The target was a class I SAM-dependent methyltransferase from Caballeronia.

Target sequence: MSWTAGYNNSVAYTTGFYQEQSPTYLNACLVMQRVAPPSIEKFTYCELGFGQGLTSLILAATHPQGDFYACDFNPVHVLAAASIRDEAKLSNLTLPENSFGELAQGKVELPMFDYITMHGIISWISDETRAQIVQFLKRYLKPGGVVQVSYNAMPGLAQVLPLRRSRRGYA

Starting nanobody binder, numbered sequentially along the chain: QVQLQESGGGLVQPGGSLRLSCAASGSISSKNVMGWYRQAPGKQREPVAISFNTGVTLYAEPVKGRFTISRDNAQNKVYLQMNSLKPEDTAVYYCWLVQVGGAEASWGQGTQVTVSS

Co-folded model of the target and the binder:
């Protein structure tokens, strides 16, 4: 299993809060593109490669109507974020302890997602891990769901991809 | 609709202390996440201390045990007590806030902290 191979090279991109990953920001971008966004009143959201987890932790704390999930390559990150989640009493954040491979194969019961976001990971991970992310998107992205991909740690390079289940257009 | 103004920065010797203040004005929700970020020259802005709306606080590893975040909700202020300061703490410190339903974080203009002999 090689899902830890890119973690150390990616550490800098995962140390902050990235507002470009927020549902409200993403919906504003979609409206400007004249695309109907997911409802902000109740939604499901997954971050892939969350690092220290600040984005998901803060989004869960500030969007109580959202059902948040966050997945990471490094189990140390998952345990650390879970400790913070539990101290902060965030009942709307689920942190699966499974590898991306296990999640992509459907070995864990997860909902379909309105939003799936990735900040700064896709350029730094193995081809195997990239393929697992594509499998994850195919399995769990709702029709009309939104994928956001950023290709570096700088917040200004995020992309918003309004992907439907029946289309192929992932990052 | 939210303006943040930092104060309390300055020049201090290694081992010294400073207390940063941030006054928030405008439409402020009772449910928010507040904190402090810093940016050293040539580096990306990084989190220093975060106060969740439940009262839970988080500190970056380099400042743990030396810095304390606190807040006064009646005056809409957040503070950063910075003790045992080191030259590597030299940076512009930014107050930061995200509110319930907010699309973006609000940022202050920053206050300079310089730790040197």
């Amino acid at each position: 299993m090689s899902w830890t191979a890119g973690y150390n090279n990616s550490v800098a991109y995962t140390t902050g809060f990235y507002q470009e990953q927020s549902p409200t920001y993403l919906n504003a971008c979609l409206v400007m593109q004249r695309v109907a966004p997911p409802s902000i009143e109740k939604f499901t959201y997954c971050e892939l490669g969350f690092g220290q987890g600040l984005t998901s932790l803060i989004l869960a704390a500030t969007h109580p109507q959202g059902d948040f999930y966050a997945c990471d390559f490094n189990p140390v990150h998952v345990l650390a974020a879970a400790s913070i989640r539990d101290e902060a009493k965030l009942s709307n954040l689920t942190l699966p302890e499974n590898s991306f491979g296990e999640l992509a194969q459907g070995k864990v019961e997860l909902p379909m997602f309105d939003y799936i976001t990735m900040h700064g990971i896709i350029s730094w991970i193995s081809d195997e891990t990239r393929a697992q992310i594509v499998q994850f998107l195919k399995r769990y992205l709702k029709p009309g769901g939104v994928v956001q991909v950023s290709y570096n740690a700088m917040p200004g390079l995020a992309q918003v991809l309004p992907l439907r289940r029946s289309r192929r257009g992932y990052a | 609709q939210v303006q943040l103004q930092e104060s309390g920065g300055g020049l201090v010797q290694p081992g010294g202390s400073l207390r940063l203040s941030c006054a928030a004005s405008g439409s402020i929700s009772s449910k928010n996440v507040m904190g402090w970020y810093r940016q050293a020259p040539g580096k990306q802005r990084e989190p220093v201390a975060i106060s969740f709306n439940t009262g839970v606080t988080l500190y970056a590893e380099p400042v743990k045990g030396r810095f304390t975040i606190s807040r006064d909700n009646a005056q809409n202020k957040v503070y950063l007590q910075m003790n045992s300061l080191k030259p590597e703490d030299t940076a512009v410190y930014y107050c930061w806030l995200v509110q319930v339903g907010g699309a973006e974080a609000s940022w202050g203009q920053g206050t300079q902290v310089t730790v040197s002999s």

All structures and binding effects described here were predicted by computation, and none was measured in a laboratory.

The first step was G101F, in the binder's CDR3 loop, where the glycine only grazed target T24 and T62. The binding outlook was likely neutral. The phenylalanine made just a glancing contact with target T24, and the binder shifted its pose. The added ring apparently found no surface to settle against, and the starting design remained the running best.

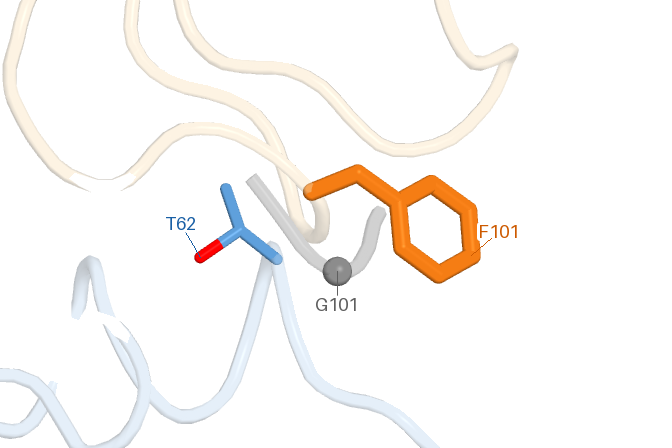
G101F beside target T62, with the old residue in gray, the new side chain in orange and the target's residues in blue. Here and below, any dashes link polar atoms that lie close in one sampled model; only those that persist from model to model count as bonds in the text.

The second step, F52D/L58R, put two charges into CDR2. Binder F52 had rested against target L57, I58 and A61, and binder L58 against target I84. With this pair, binding would probably have been severely compromised. The variant could not be placed reliably on the target and was dropped. Charged groups are costly to bury against nonpolar surfaces, which offered a likely explanation, but this step alone could not divide the blame.

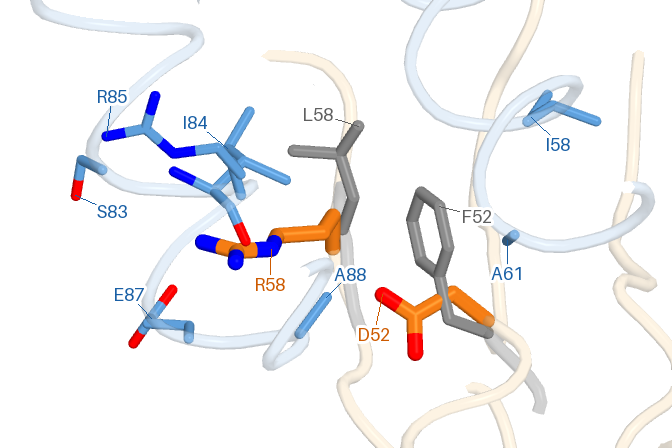
F52D/L58R laid onto the earlier design's pose, with target I58, A61, S83, I84, R85, E87 and A88.

Next came F52D alone, replacing the ring that lay on target L57, I58 and A61. This binder was predicted to bind far more weakly than the running best. Again no dependable pose emerged, so F52D was sufficient for a large loss. Aspartate probably both uncovered the hydrophobic patch and brought in a charge that it could not accommodate.

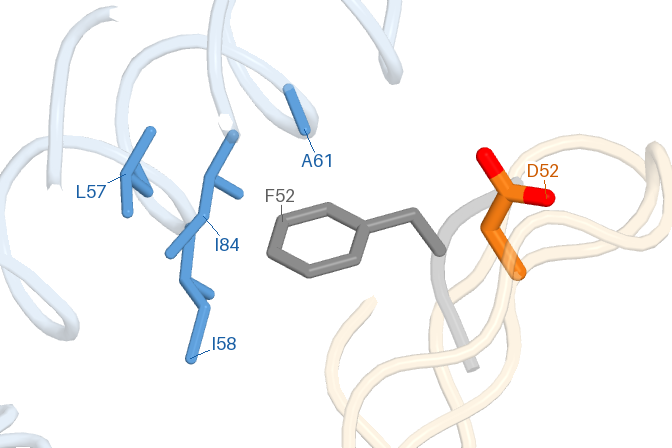
F52D laid onto the earlier design's pose, with target L57, I58, A61 and I84.

V56A shortened a CDR2 side chain that touched target E87 and A88. In terms of predicted binding, it was an improvement over the running best. Alanine kept both contacts, and binder F52 now reached target A88 as well. A smaller side chain may have let the loop sit closer to this target helix, to the benefit of its neighbor. V56A was carried forward.

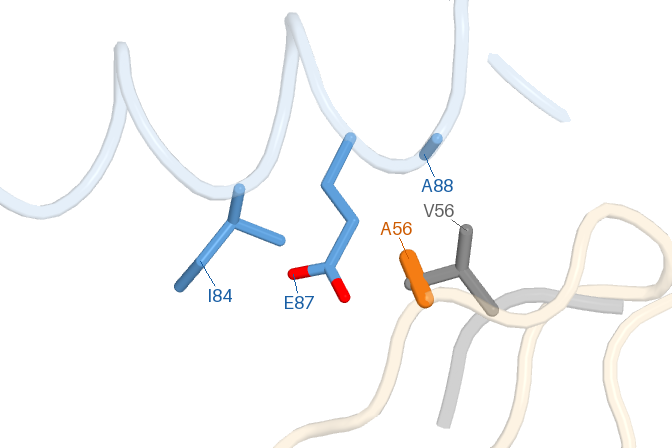
V56A with target I84, E87 and A88.

At the same position, A56Y put a large aromatic side chain in place of the alanine facing target E87 and A88. The outlook for binding was likely negative. Tyrosine touched the same residues and gained no new partner. Its bulk plausibly held the loop away from the helix, and alanine was retained.

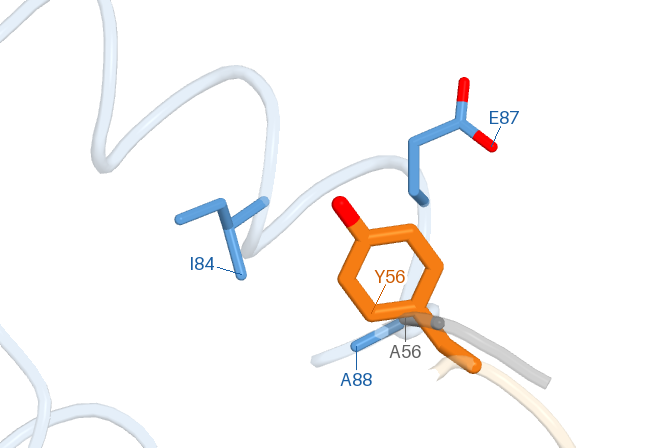
A56Y with target I84, E87 and A88.

V100N made a CDR3 position polar where valine had leaned on target T62 and P64. Binding would probably have been left much as it was. Asparagine kept only the contact with target T62, and binder T54 no longer nestled against target A88. Those lost contacts seemed to matter little, but with no gain the mutation was not kept.

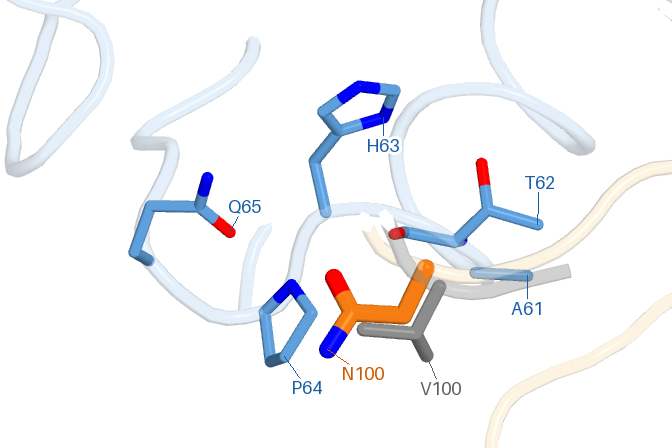
V100N with target A61, T62, H63, P64 and Q65.

T54N altered a CDR2 threonine that touched target A88 and hydrogen-bonded to its backbone. The variant was expected to bind about as strongly as the running best. Asparagine preserved both interactions and added a hydrogen bond to the backbone of target E87. Elsewhere, binder F52 gained target I84, while framework residue P47 of the binder lost target G16. An interface hydrogen bond usually replaces one to water, which may explain the lack of benefit. Threonine stayed.

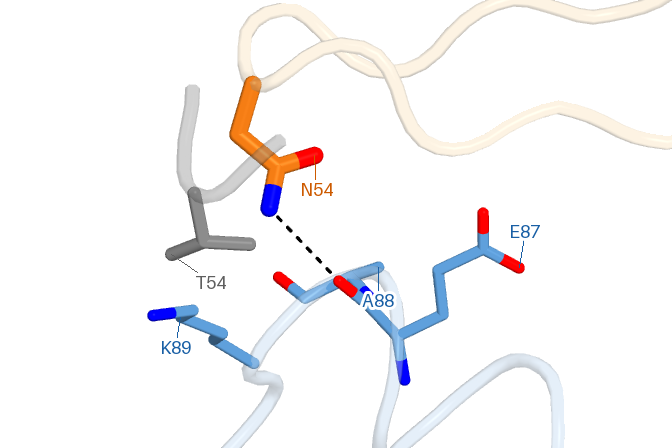
T54N with target E87, A88 and K89.

V100S/E104Y changed two CDR3 residues: the valine lying against target T62 and P64, and a glutamate that just brushed target Q19. For modelled binding, the pair was neither a gain nor a loss. Serine traded the valine's packing for a hydrogen bond to the backbone of target T62, and tyrosine settled against target Q19. The effects might each have been small or might have cancelled, and neither mutation was adopted.

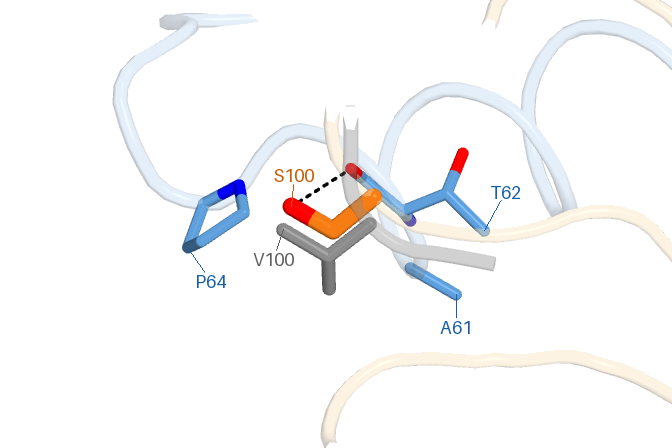
V100S with target A61, T62 and P64.

A56L/G102D replaced the binder alanine next to target E87 and A88, together with a CDR3 glycine in faint contact with target T24 and H63. Here the binding outlook was likely negative. Leucine kept the alanine's partners, aspartate only skimmed target T24, and the pose moved. Binder I50 gained target L54 and binder E104 gained target Y25, but binder F52 lost target A88. Crowding at position 56 would fit the earlier valine and tyrosine results, although the two mutations were not separated. The pair was set aside.

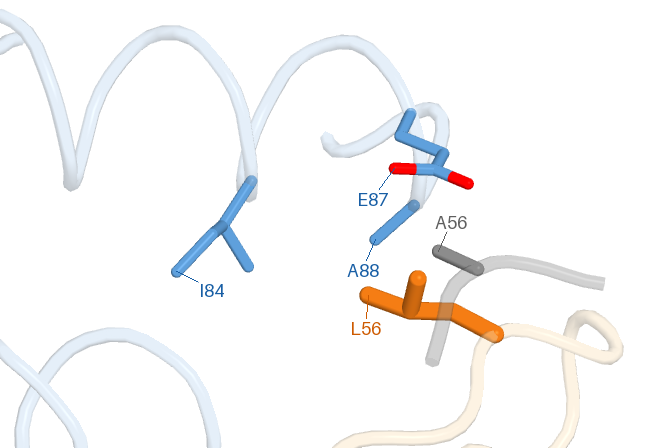
A56L with target I84, E87 and A88.

In V33L/L58H, the original CDR1 valine lightly touched target I58, A61 and T62, and the CDR2 leucine sat against target I84. Binding would probably have been essentially unchanged. Binder L33 engaged the valine's partners more fully, while binder H58 kept target I84 and hydrogen-bonded to target E87. Hydrogen bonds also formed between binder N53 and the backbone of target A61, and between the backbone of binder G101 and target T24. However, binder P47, F52 and T54 lost their packing with target G16, L57 and A88, respectively. Gains and losses may have balanced, and the running best stood.

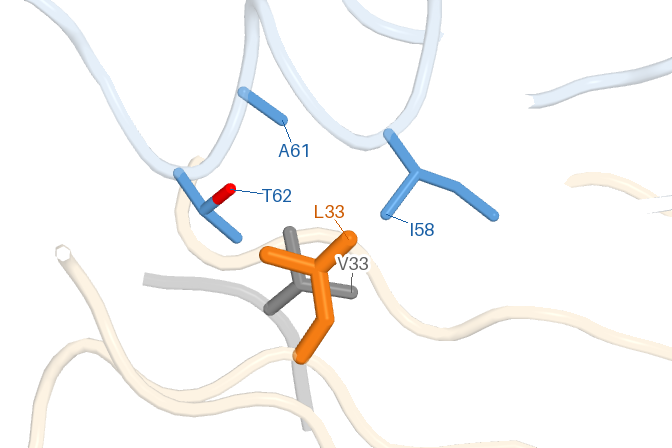
V33L with target I58, A61 and T62.

F52G removed the binder side chain that now spanned target L57, I58, A61 and A88. This design was computed to bind much more weakly than the running best. It had no trustworthy pose and was discarded. Because glycine brought no charge, the result suggested that losing the ring was itself very costly, perhaps compounded by a more flexible loop.

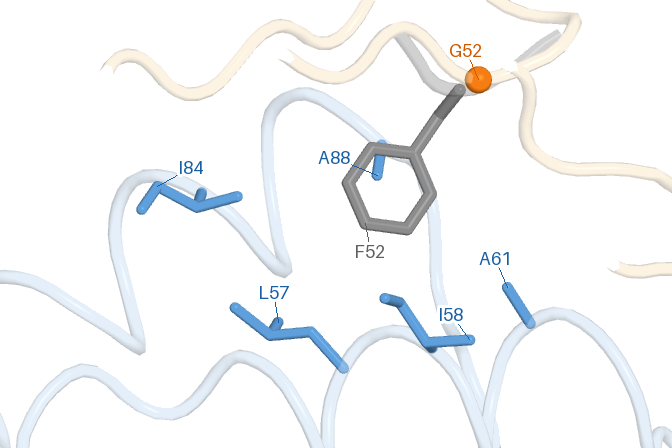
F52G laid onto the earlier design's pose, with target L57, I58, A61, I84 and A88.

V100L/G102D returned to CDR3, where the valine contacted target T62 and P64 and the glycine grazed target T24 and H63. In predicted binding, this was an advance on the running best. Leucine lay against target T62 and H63, while aspartate hardly met target T24. Binder E104 picked up target Y25, and binder V98 lost target T62. The longer nonpolar side chain may have fitted the end of the target helix better, or aspartate may have adjusted the loop, since the Y25 contact appeared in both steps containing G102D. Neither was tested alone, and both were carried forward with V56A.

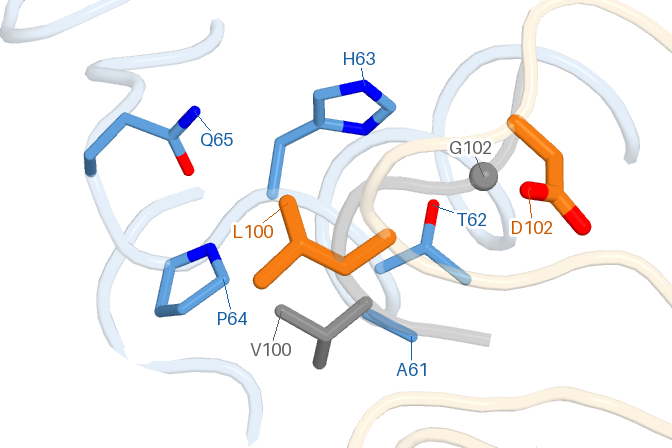
V100L/G102D with target A61, T62, H63, P64 and Q65.

V33F introduced an aromatic ring into CDR1, where valine touched target I58. The binding outlook was likely negative, by a wide margin. No convincing pose was found, leaving no new contacts to interpret. Leucine had been tolerated here alongside L58H, so the larger, more rigid ring probably exceeded the available space. Valine was kept.

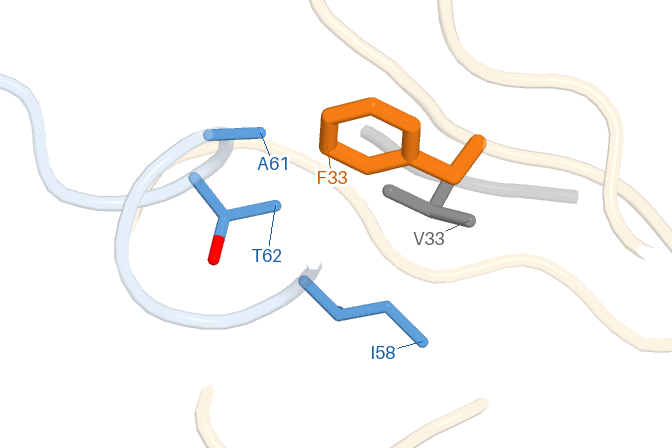
V33F with target I58, A61 and T62.

T54I exchanged the binder threonine that hydrogen-bonded to the backbone of target A88 for a nonpolar residue. Binding would probably have been about the same. Isoleucine gave up the hydrogen bond and rested against target K89 instead. Together with T54N, this suggested a tolerant position where one modest interaction could stand in for another. The running best did not change.

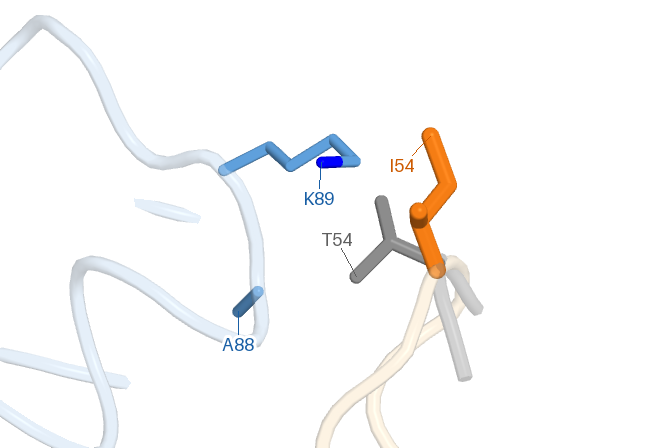
T54I with target A88 and K89.

V98F enlarged a CDR3 residue in contact with target F17 and I58. This binder was predicted to bind more strongly than the running best. Phenylalanine held those contacts and extended to target L59 and T62, although binder E104 lost target Y25. The ring probably filled a largely hydrophobic space that valine had left partly empty. The same substitution had fared very differently at binder position 33, also beside target I58, suggesting that available room mattered as much as matching chemistry. V98F joined the running best.

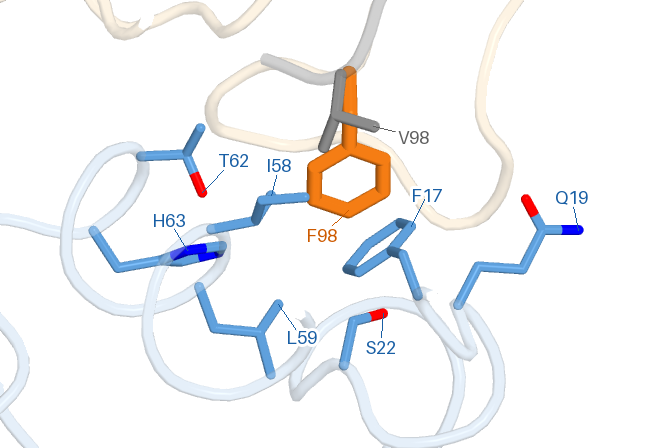
V98F with target F17, Q19, S22, I58, L59, T62 and H63.

F52Y added a hydroxyl to the binder ring covering target L57, I58, A61 and A88. In terms of expected binding, it was a step backward from the running best. Tyrosine touched the same residues, so the contacts did not explain the loss. One possibility was that the hydroxyl became partly buried without a hydrogen-bonding partner. Phenylalanine was retained.

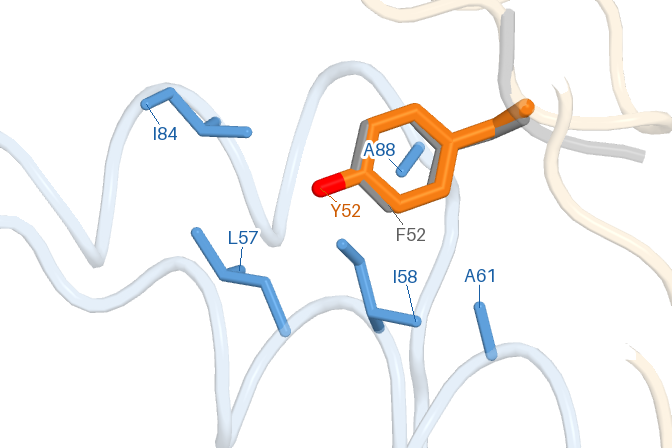
F52Y with target L57, I58, A61, I84 and A88.

The best design overall was V56A/V98F/V100L/G102D. Its interface was modelled with confidence, and its predicted binding was far better than that of the starting nanobody.

Final sequence: QVQLQESGGGLVQPGGSLRLSCAASGSISSKNVMGWYRQAPGKQREPVAISFNTGATLYAEPVKGRFTISRDNAQNKVYLQMNSLKPEDTAVYYCWLFQLGDAEASWGQGTQVTVSS

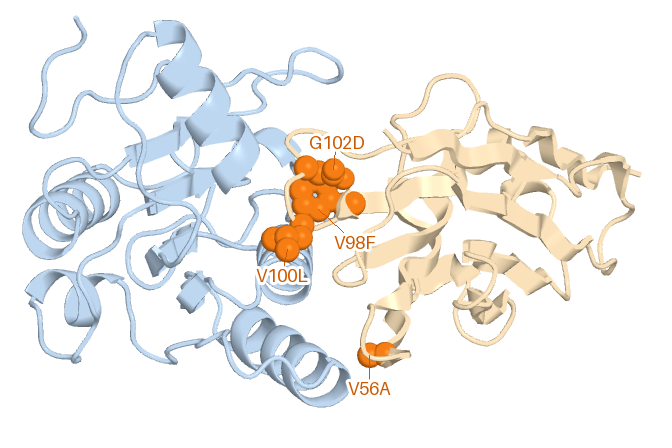
The whole final complex, with the target in pale blue, the binder in pale orange and the side chains of V56A/V98F/V100L/G102D as orange spheres.

The predictions favored a binder that covered the nonpolar surface around target I58 with closely fitting hydrophobic side chains. Binder F52 bridged target L57, I58, A61 and A88, and did better than every replacement tried. Binder W96, which was never varied, shared target F17 and I58 with position 98, where phenylalanine was preferred to valine. Around this core, the predictions favored a small residue at binder position 56, facing target E87 and A88, and a modest aliphatic one at position 33, facing target I58. Binder L100, against target T62 and H63, was favored in combination with D102.

Other contacts completed the modelled interface: binder L58 with target I84, binder K31 with target T62 and P64, and binder A103 to A105 with target Q19, T24 and Y25, including a hydrogen bond from the A105 backbone to Q19. Binder position 54 accepted polar and nonpolar side chains alike, and the steps that added hydrogen bonds brought no predicted gain. The changes to avoid in the binder were removing the ring at position 52 or making that position polar, placing a bulky residue at 56, and putting a side chain as large as phenylalanine at 33.